# Fitting a nanobody to the ribonuclease VapC

A phenylalanine, with its broad, greasy ring, sits on a helix of the bacterial ribonuclease VapC, our target. The surrounding surface mixes hydrophobic side chains with polar and charged ones. What should a binder, here a nanobody, offer such a site?

Target sequence: MSEVVLDASALLAVFNGEPGSDRVIEALPEAVISAVNLAEVATKLQERGMPDDRIRANIEALELTVIPLEMGLAIDTGLLRAATRSAGLSLGDRACLALAGSLGATAVTTDRAWQDLDIGIAIELAR

Starting nanobody: DVQLVESGGGLVQPGGSLRLSCAASESIDRFAMMAWYRQGPGEQRELVAVITVEDKTFYADSVKGRFTISRDNAKNMVYLLMSNLRPEDTAVYYCNRNGREPWGQGTQVTVSS

All structures and effects described here come from a structure prediction model, and no binding was measured. Residues are numbered sequentially along each chain, without an antibody numbering scheme, and CDR1, CDR2 and CDR3 are the nanobody's binding loops.

Substitutions are always in the binder. Each variant is compared with the template, the best design so far, and replaces it only if it ranks better. The first template is the starting nanobody, which the model cannot place reliably on VapC.

## 1. M33Y, V50L and R100H

M33Y puts an aromatic ring in CDR1, V50L lengthens a hydrophobic side chain in CDR2, and R100H removes most of a positive charge from CDR3. The old residues have no known partners. What does this mixture do?

Result: The variant is predicted to bind worse. Its placement is also uncertain, so contacts cannot explain why.

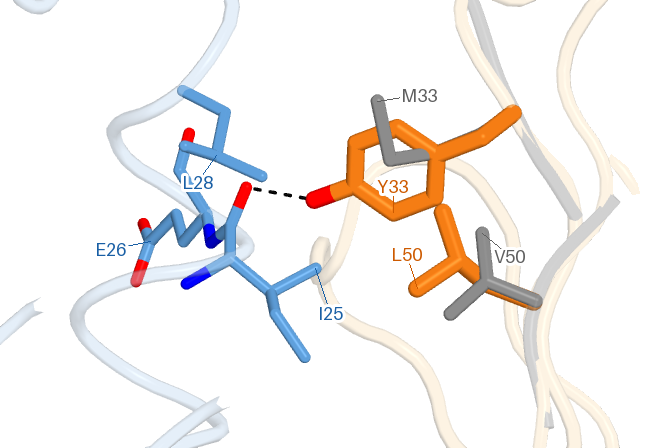
M33Y and V50L near the target's Ile25, Glu26 and Leu28, with the old binder laid onto the new pose and, as in all close-ups, old side chains gray, new ones orange and target residues blue. Throughout, dashed lines are the polar contacts of just the one model drawn; the text counts only contacts that most of the models share.

## 2. R30Y, F31Y and F58M

R30Y and F31Y place neighboring tyrosines in CDR1, while F58M trades a CDR2 ring for a flexible chain. Does moving the aromatic bulk around matter?

Result: This variant ranks worse, and neither the old residues nor the new can be assigned partners.

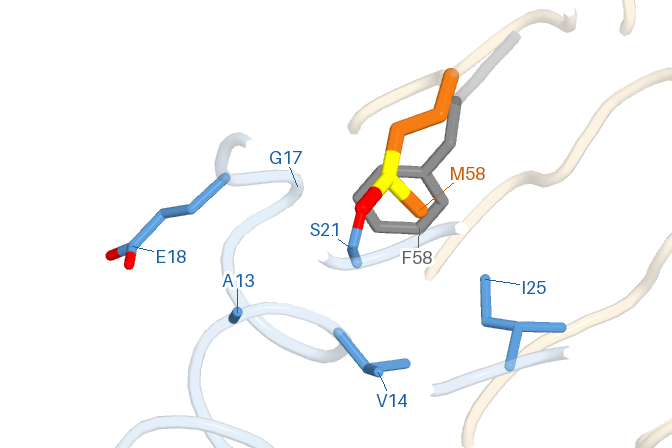
F58M with the target's Val14, Gly17, Ser21 and Ile25.

## 3. E54V and K56M

E54V and K56M replace two charged CDR2 residues, whose contacts are unknown, with hydrophobic ones. How does a greasier loop fare?

Result: By the model, it is less likely to bind. No dependable pose emerges, so hydrophobicity in this form seems insufficient.

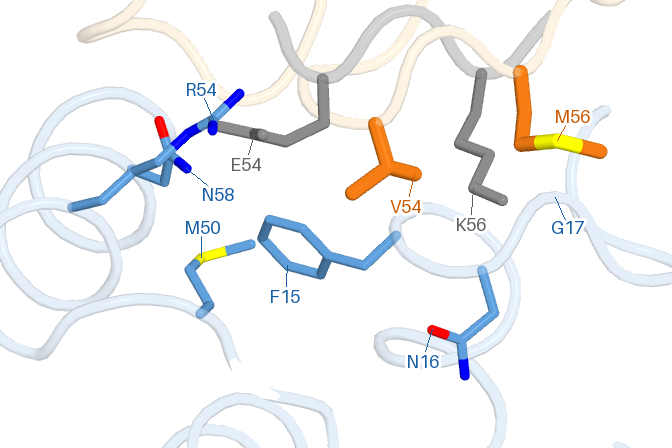
K56M and E54V with the target's Phe15, Asn16, Met50 and Arg54.

## 4. F58L and R100Y

F58L exchanges a ring for a smaller branched side chain in CDR2, and R100Y exchanges a charge for a ring in CDR3. What follows for the still unplaced binder?

Result: The pair is expected to hurt. The pose remains unresolved, and the two effects cannot be separated.

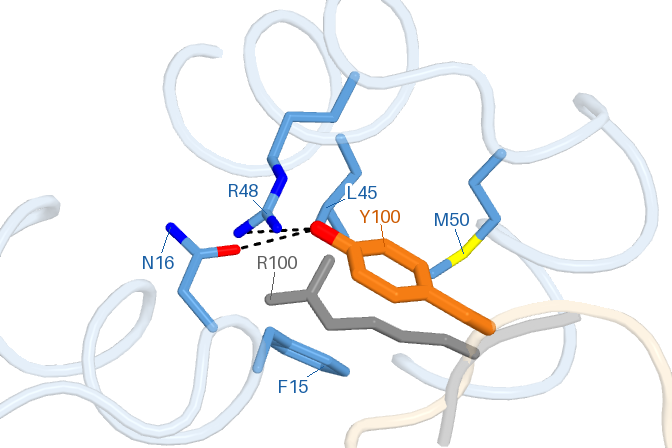
R100Y near the target's Phe15, Leu45, Arg48 and Met50, with the old binder laid onto the new pose.

## 5. M33S, V50L and F58Y

M33S makes a CDR1 residue small and polar, while V50L adds a carbon and F58Y a hydroxyl in CDR2. None has established contacts to lose. Which way does the prediction move?

Result: The variant is predicted to bind more weakly, with no trustworthy interface to suggest a cause.

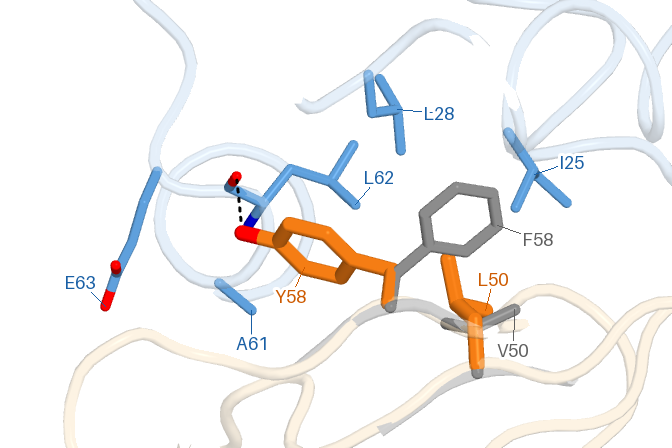
F58Y and V50L near the target's Ile25, Leu28 and Leu62, with the old binder laid onto the new pose.

## 6. R97N and G99V

In CDR3, where partners are likewise unknown, R97N removes a charge and G99V replaces a flexible glycine. Is a stiffer, less positive loop better or worse?

Result: It ranks worse. Valine restricts a backbone more than glycine does, but without a credible pose we cannot tell whether that matters.

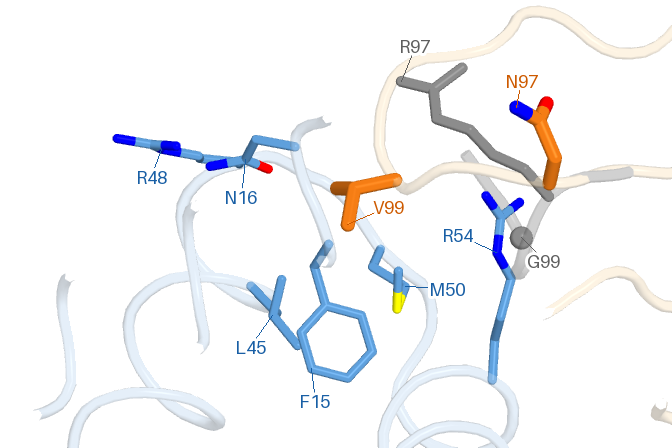
G99V and R97N near the target's Phe15, Leu45 and Arg48, with the old binder laid onto the new pose.

## 7. T52Y, F58H and R100M

T52Y adds a large ring to CDR2, F58H makes another ring smaller and polar, and R100M removes a charge from CDR3. How do they compare with the unplaced originals?

Result: The model rates binding as less likely and again leaves the binder's position in doubt.

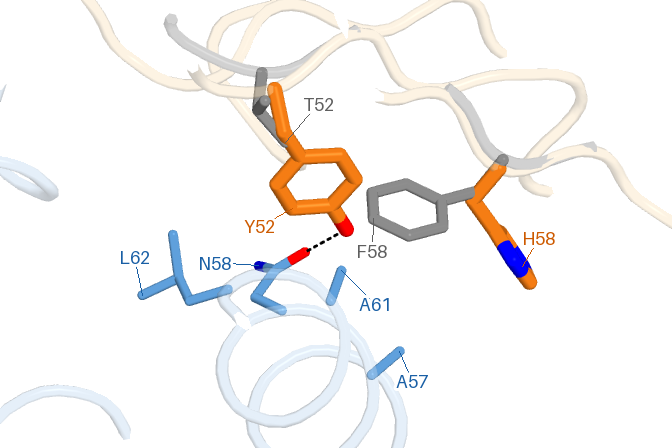
F58H and T52Y near the target's Ala57, Asn58, Ala61 and Leu62, with the old binder laid onto the new pose.

## 8. T52D and K56R

T52D introduces an acid into CDR2, and K56R keeps a nearby positive charge but spreads it over a broader group. What comes of altering these polar residues, whose roles are unknown?

Result: Weaker binding is predicted. Both new side chains can form salt bridges, but none can be reliably identified.

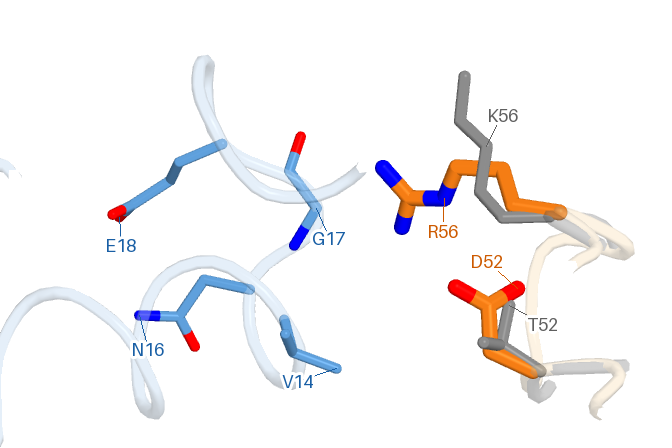
K56R and T52D near the target's Val14, Asn16 and Glu18, with the old binder laid onto the new pose.

## 9. V50D and R97D

V50D turns a hydrophobic CDR2 residue acidic, and R97D reverses a charge in CDR3. Neither original has a defined contact. How does a more negative binder do?

Result: These substitutions are expected to hurt. Aspartate is costly to bury, though the uncertain pose leaves that explanation a guess.

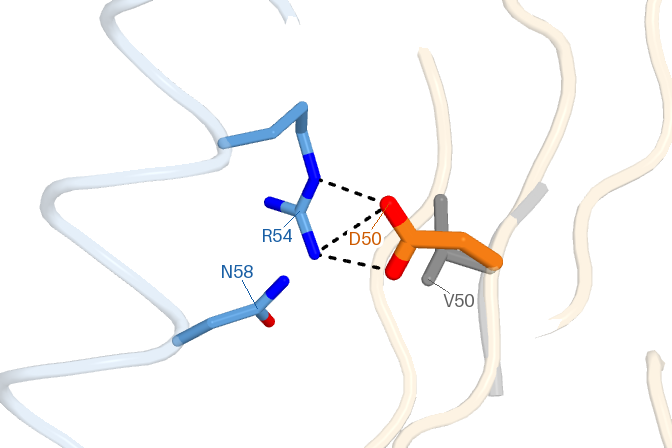
V50D near the target's Arg54 and Asn58, with the old binder laid onto the new pose.

## 10. A32V, F58N and N98W

A32V enlarges a CDR1 residue, F58N makes a CDR2 residue polar, and N98W brings a bulky ring to CDR3. What happens when all three loops change?

Result: The variant ranks worse and, like the template, has no convincing position on VapC.

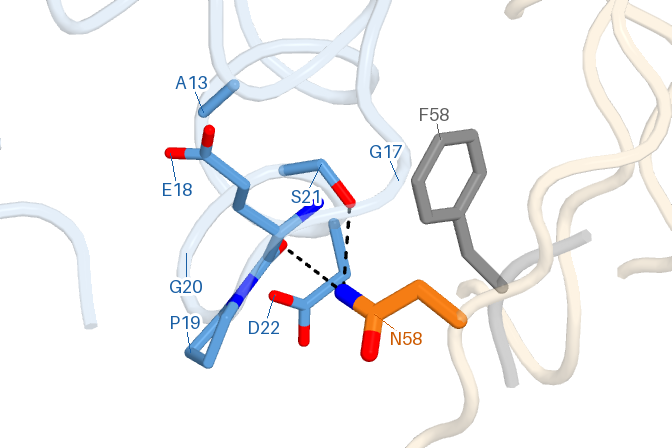
F58N with the target's Gly17, Glu18, Ser21 and Asp22.

## 11. E54F, F58L and G99K

In CDR2, E54F replaces an acid with a ring and F58L replaces a ring with leucine. G99K adds a positive charge to CDR3. The old residues have no known contacts. Where does this combination land?

Result: It is predicted to bind far better and becomes the template. In the pose that now emerges, the binder's Phe54 nestles against the target's Phe15, Leu45, Arg48 and Met50. Its Leu58 rests on the target's Asp22, and Lys99 forms a salt bridge with the target's Glu26.

The ring is a plausible anchor, since it can cover hydrophobic side chains and the hydrocarbon stem of an arginine. Still, no substitution is tested alone, and F58L also appears in variant 4, which ranks worse.

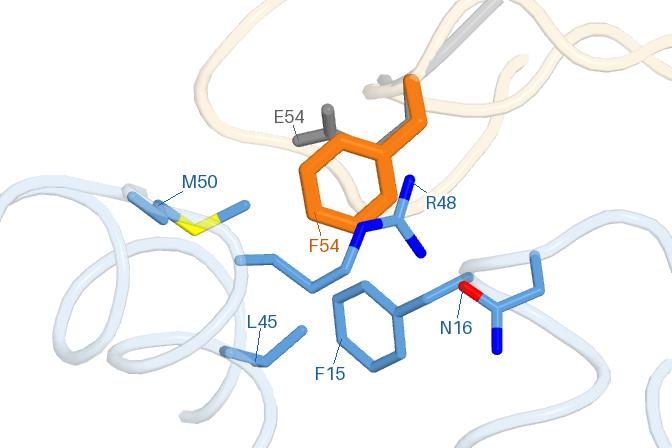
E54F among the target's Phe15, Leu45, Arg48 and Met50, with the old binder laid onto the new pose.

## 12. M33F and V53S

M33F puts a ring in place of a CDR1 methionine that touches the target's Ile25. V53S shrinks a CDR2 valine lying against the target's Phe15 and Met50, and makes it polar. How does this trade work out?

Result: The variant is predicted to bind much more tightly, and both substitutions pass into the template. Phe33 spans the target's Val14, Ile25 and Leu28, while Ser53 hydrogen-bonds to the target's Asn58. The binder's Ala32 and Asn98 also gain contact with the target's Leu62, and Asn98 bonds to the backbone of its Ala61.

The ring probably fills the hydrophobic patch more fully, and serine suits a polar neighbor, but they must share the credit.

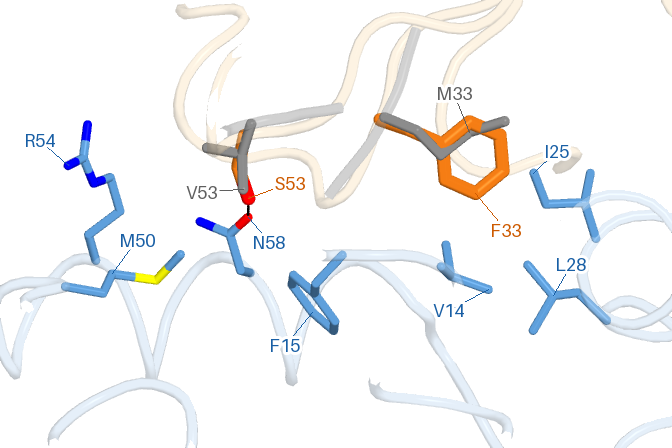
V53S and M33F with the target's Val14, Phe15, Ile25, Leu28 and Asn58.

## 13. F33M, F54E and K99G

F33M, F54E and K99G restore three starting residues. Phe33 covers the target's Ile25 patch, and Phe54 its Phe15 patch. Lys99 now lies along the target's Ile25, Glu26 and Pro29, hydrogen-bonding to the Glu26 backbone. What is the effect of reverting them?

Result: The variant ranks far worse, and the model can no longer place it reliably. Ser53 and Leu58 remain but do not suffice, suggesting that the interface depends on some or all of the reverted trio.

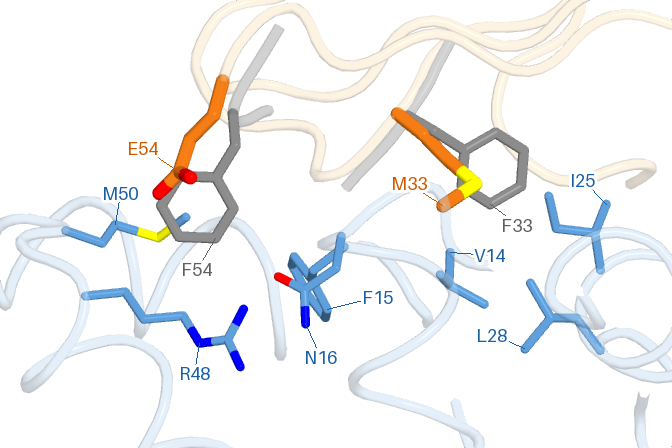
F54E and F33M near the target's Phe15, Ile25, Leu28 and Arg48, with the variant laid onto the earlier design's pose.

## 14. F33Y, T52G and F54Y

F33Y and F54Y add hydroxyls to the rings on the two hydrophobic patches. T52G strips away a side chain that touches the target's Phe15, at a residue that also hydrogen-bonds to the Phe15 backbone. How does the interface respond?

Result: Much weaker binding is predicted. Tyr33 keeps the old partners and adds the target's Leu62, but Tyr54 trades the target's Phe15 for Asn16, and Gly52 only grazes the surface. The binder's Ala32 loses its backbone hydrogen bond to the target's Asn58, and Lys56 and Lys99 leave the target's Asn16 and Ile25, respectively.

New polar contacts, including a salt bridge from Lys99 to the target's Glu26, apparently do not compensate. A looser grip around Phe15 is one likely cause.

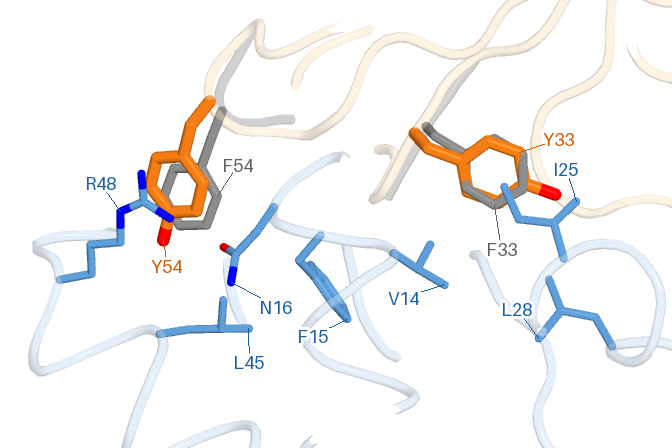
F54Y and F33Y with the target's Phe15, Asn16, Ile25, Leu28 and Arg48.

## 15. R30V, F54Y and N98F

R30V changes a CDR1 residue whose backbone bonds to that of the target's Asn58. F54Y adds a hydroxyl at the Phe15 patch. N98F replaces the asparagine that touches the target's Leu62 and bonds to its Ala61 backbone. Do these residues suit the site?

Result: By the model, binding is far less likely, and the pose becomes uncertain. Phenylalanine lacks asparagine's hydrogen-bonding amide, which may contribute. Both Tyr54 variants rank far worse, but each carries other substitutions, so the hydroxyl is only a suspect.

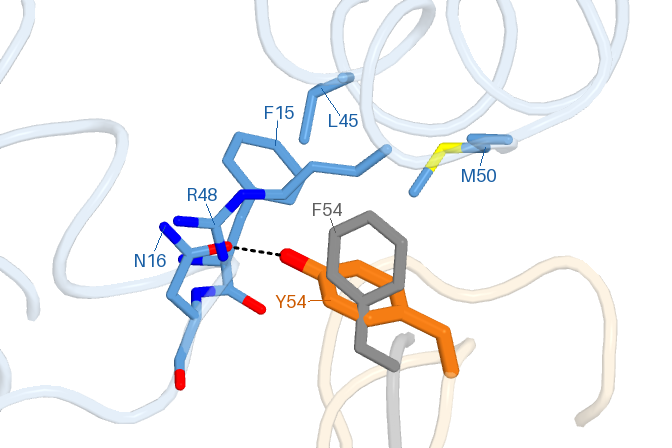
F54Y with the target's Phe15, Leu45, Arg48 and Met50.

## 16. N98L and R100H

N98L puts a similarly sized hydrophobic residue in place of the asparagine at the target's Ala61 and Leu62. R100H shortens a side chain that forms a salt bridge with the target's Glu63. What does this do to CDR3?

Result: The pair is expected to hurt. Leu98 touches the target's Leu62 and Glu63 without the hydrogen bond, and His100 meets its Pro29 instead of Glu63. Lys99 gains a salt bridge to the target's Glu26 but loses the backbone bond and its Ile25 contact.

The binder's Glu101 also ends up near the target's Glu63. Exchanging an attraction for a repulsion there plausibly contributes to the decline.

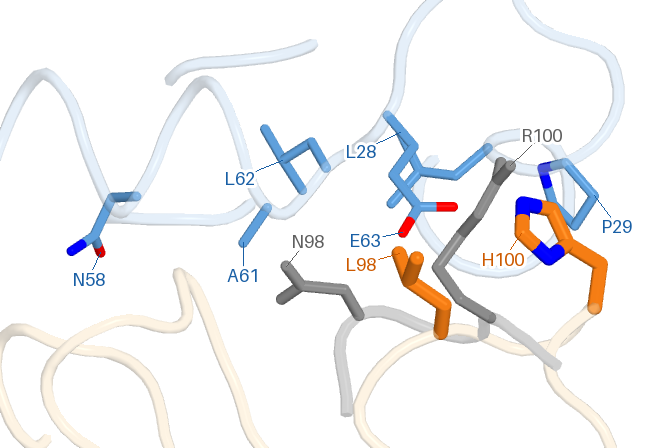
N98L and R100H with the target's Pro29, Ala61, Leu62 and Glu63.

## 17. V50M, S53F and F54V

V50M lengthens a residue touching the target's Ile25. S53F puts a ring in place of the serine bonded to the target's Asn58, and F54V shrinks the ring at the Phe15 patch. What if CDR2 carries its ring one position earlier?

Result: The variant is predicted to bind far worse and has no reliable pose. Valine may be too short to fill the patch, and Phe53 cannot make serine's side-chain hydrogen bond, though the individual costs are unknown.

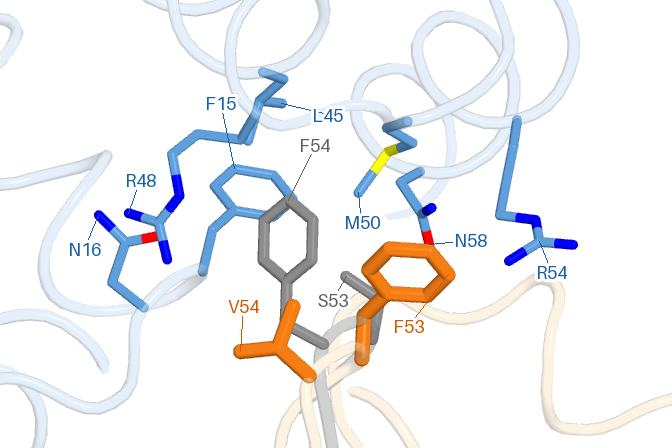
F54V and S53F with the target's Phe15, Leu45, Met50 and Asn58.

## 18. T52Y and K99R

T52Y enlarges the threonine that touches the target's Phe15 and bonds to its backbone. K99R keeps the charge of the lysine along the target's Ile25, Glu26 and Pro29. How does the site take to larger residues?

Result: This variant ranks worse. Tyr52 reaches the target's Val14, Gly17 and Ile25 and hydrogen-bonds to its Ser21, but both it and the binder's Phe54 lose touch with Phe15. The binder's Lys56 moves from the target's Asn16 to Gly17. Arg99 keeps lysine's neighbors without the backbone bond.

The tyrosine may push CDR2 out of position, so that its extra contacts come at the expense of more useful ones.

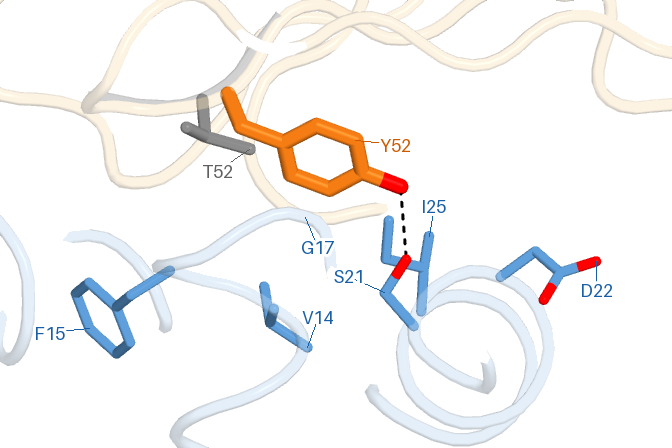
T52Y with the target's Val14, Phe15, Gly17, Ser21 and Ile25.

## What VapC wants from a binder

The best design is variant 12, which carries M33F, V53S, E54F, F58L and G99K. It ranks far better than the starting nanobody, and the model is confident of its interface.

Final nanobody: DVQLVESGGGLVQPGGSLRLSCAASESIDRFAFMAWYRQGPGEQRELVAVITSFDKTLYADSVKGRFTISRDNAKNMVYLLMSNLRPEDTAVYYCNRNKREPWGQGTQVTVSS

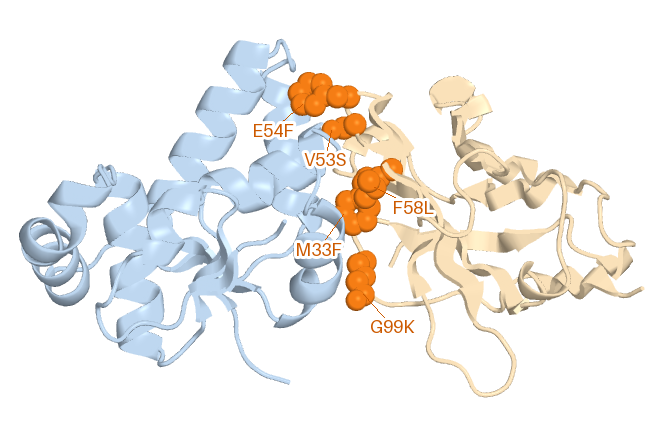
The whole final complex, with the target pale blue, the binder pale orange and the side chains that differ from the start shown as orange spheres.

The predictions favor phenylalanines on two hydrophobic patches. Binder position 54 covers the target's Phe15, Leu45, Arg48 and Met50, and position 33 covers its Val14, Ile25 and Leu28. The binder's Val50 adds to the contact with Ile25, while its Leu47 and Leu58 rest against Asp22.

Around the rings, the model prefers compact hydrogen-bonding residues: Thr52 for the target's Phe15 backbone, Ser53 for its Asn58 and Asn98 for its Ala61 backbone. The CDR1 backbone also bonds to Asn58. Long, positive side chains in CDR3 suit the acidic residues, with Lys99 lying along the target's Glu26 and both Arg97 and Arg100 pairing with its Glu63.

The predictions argue against acidic, small or hydroxyl-bearing replacements for Phe54, glycine or tyrosine at 52, hydrophobic residues at 53 and 98, and exchanging the positive charge facing Glu63 for a nearby acid. Because the substitutions come in groups, these preferences are inferences. They point toward keeping both patches covered and the surrounding hydrogen bonds intact, rather than adding contacts that disturb them.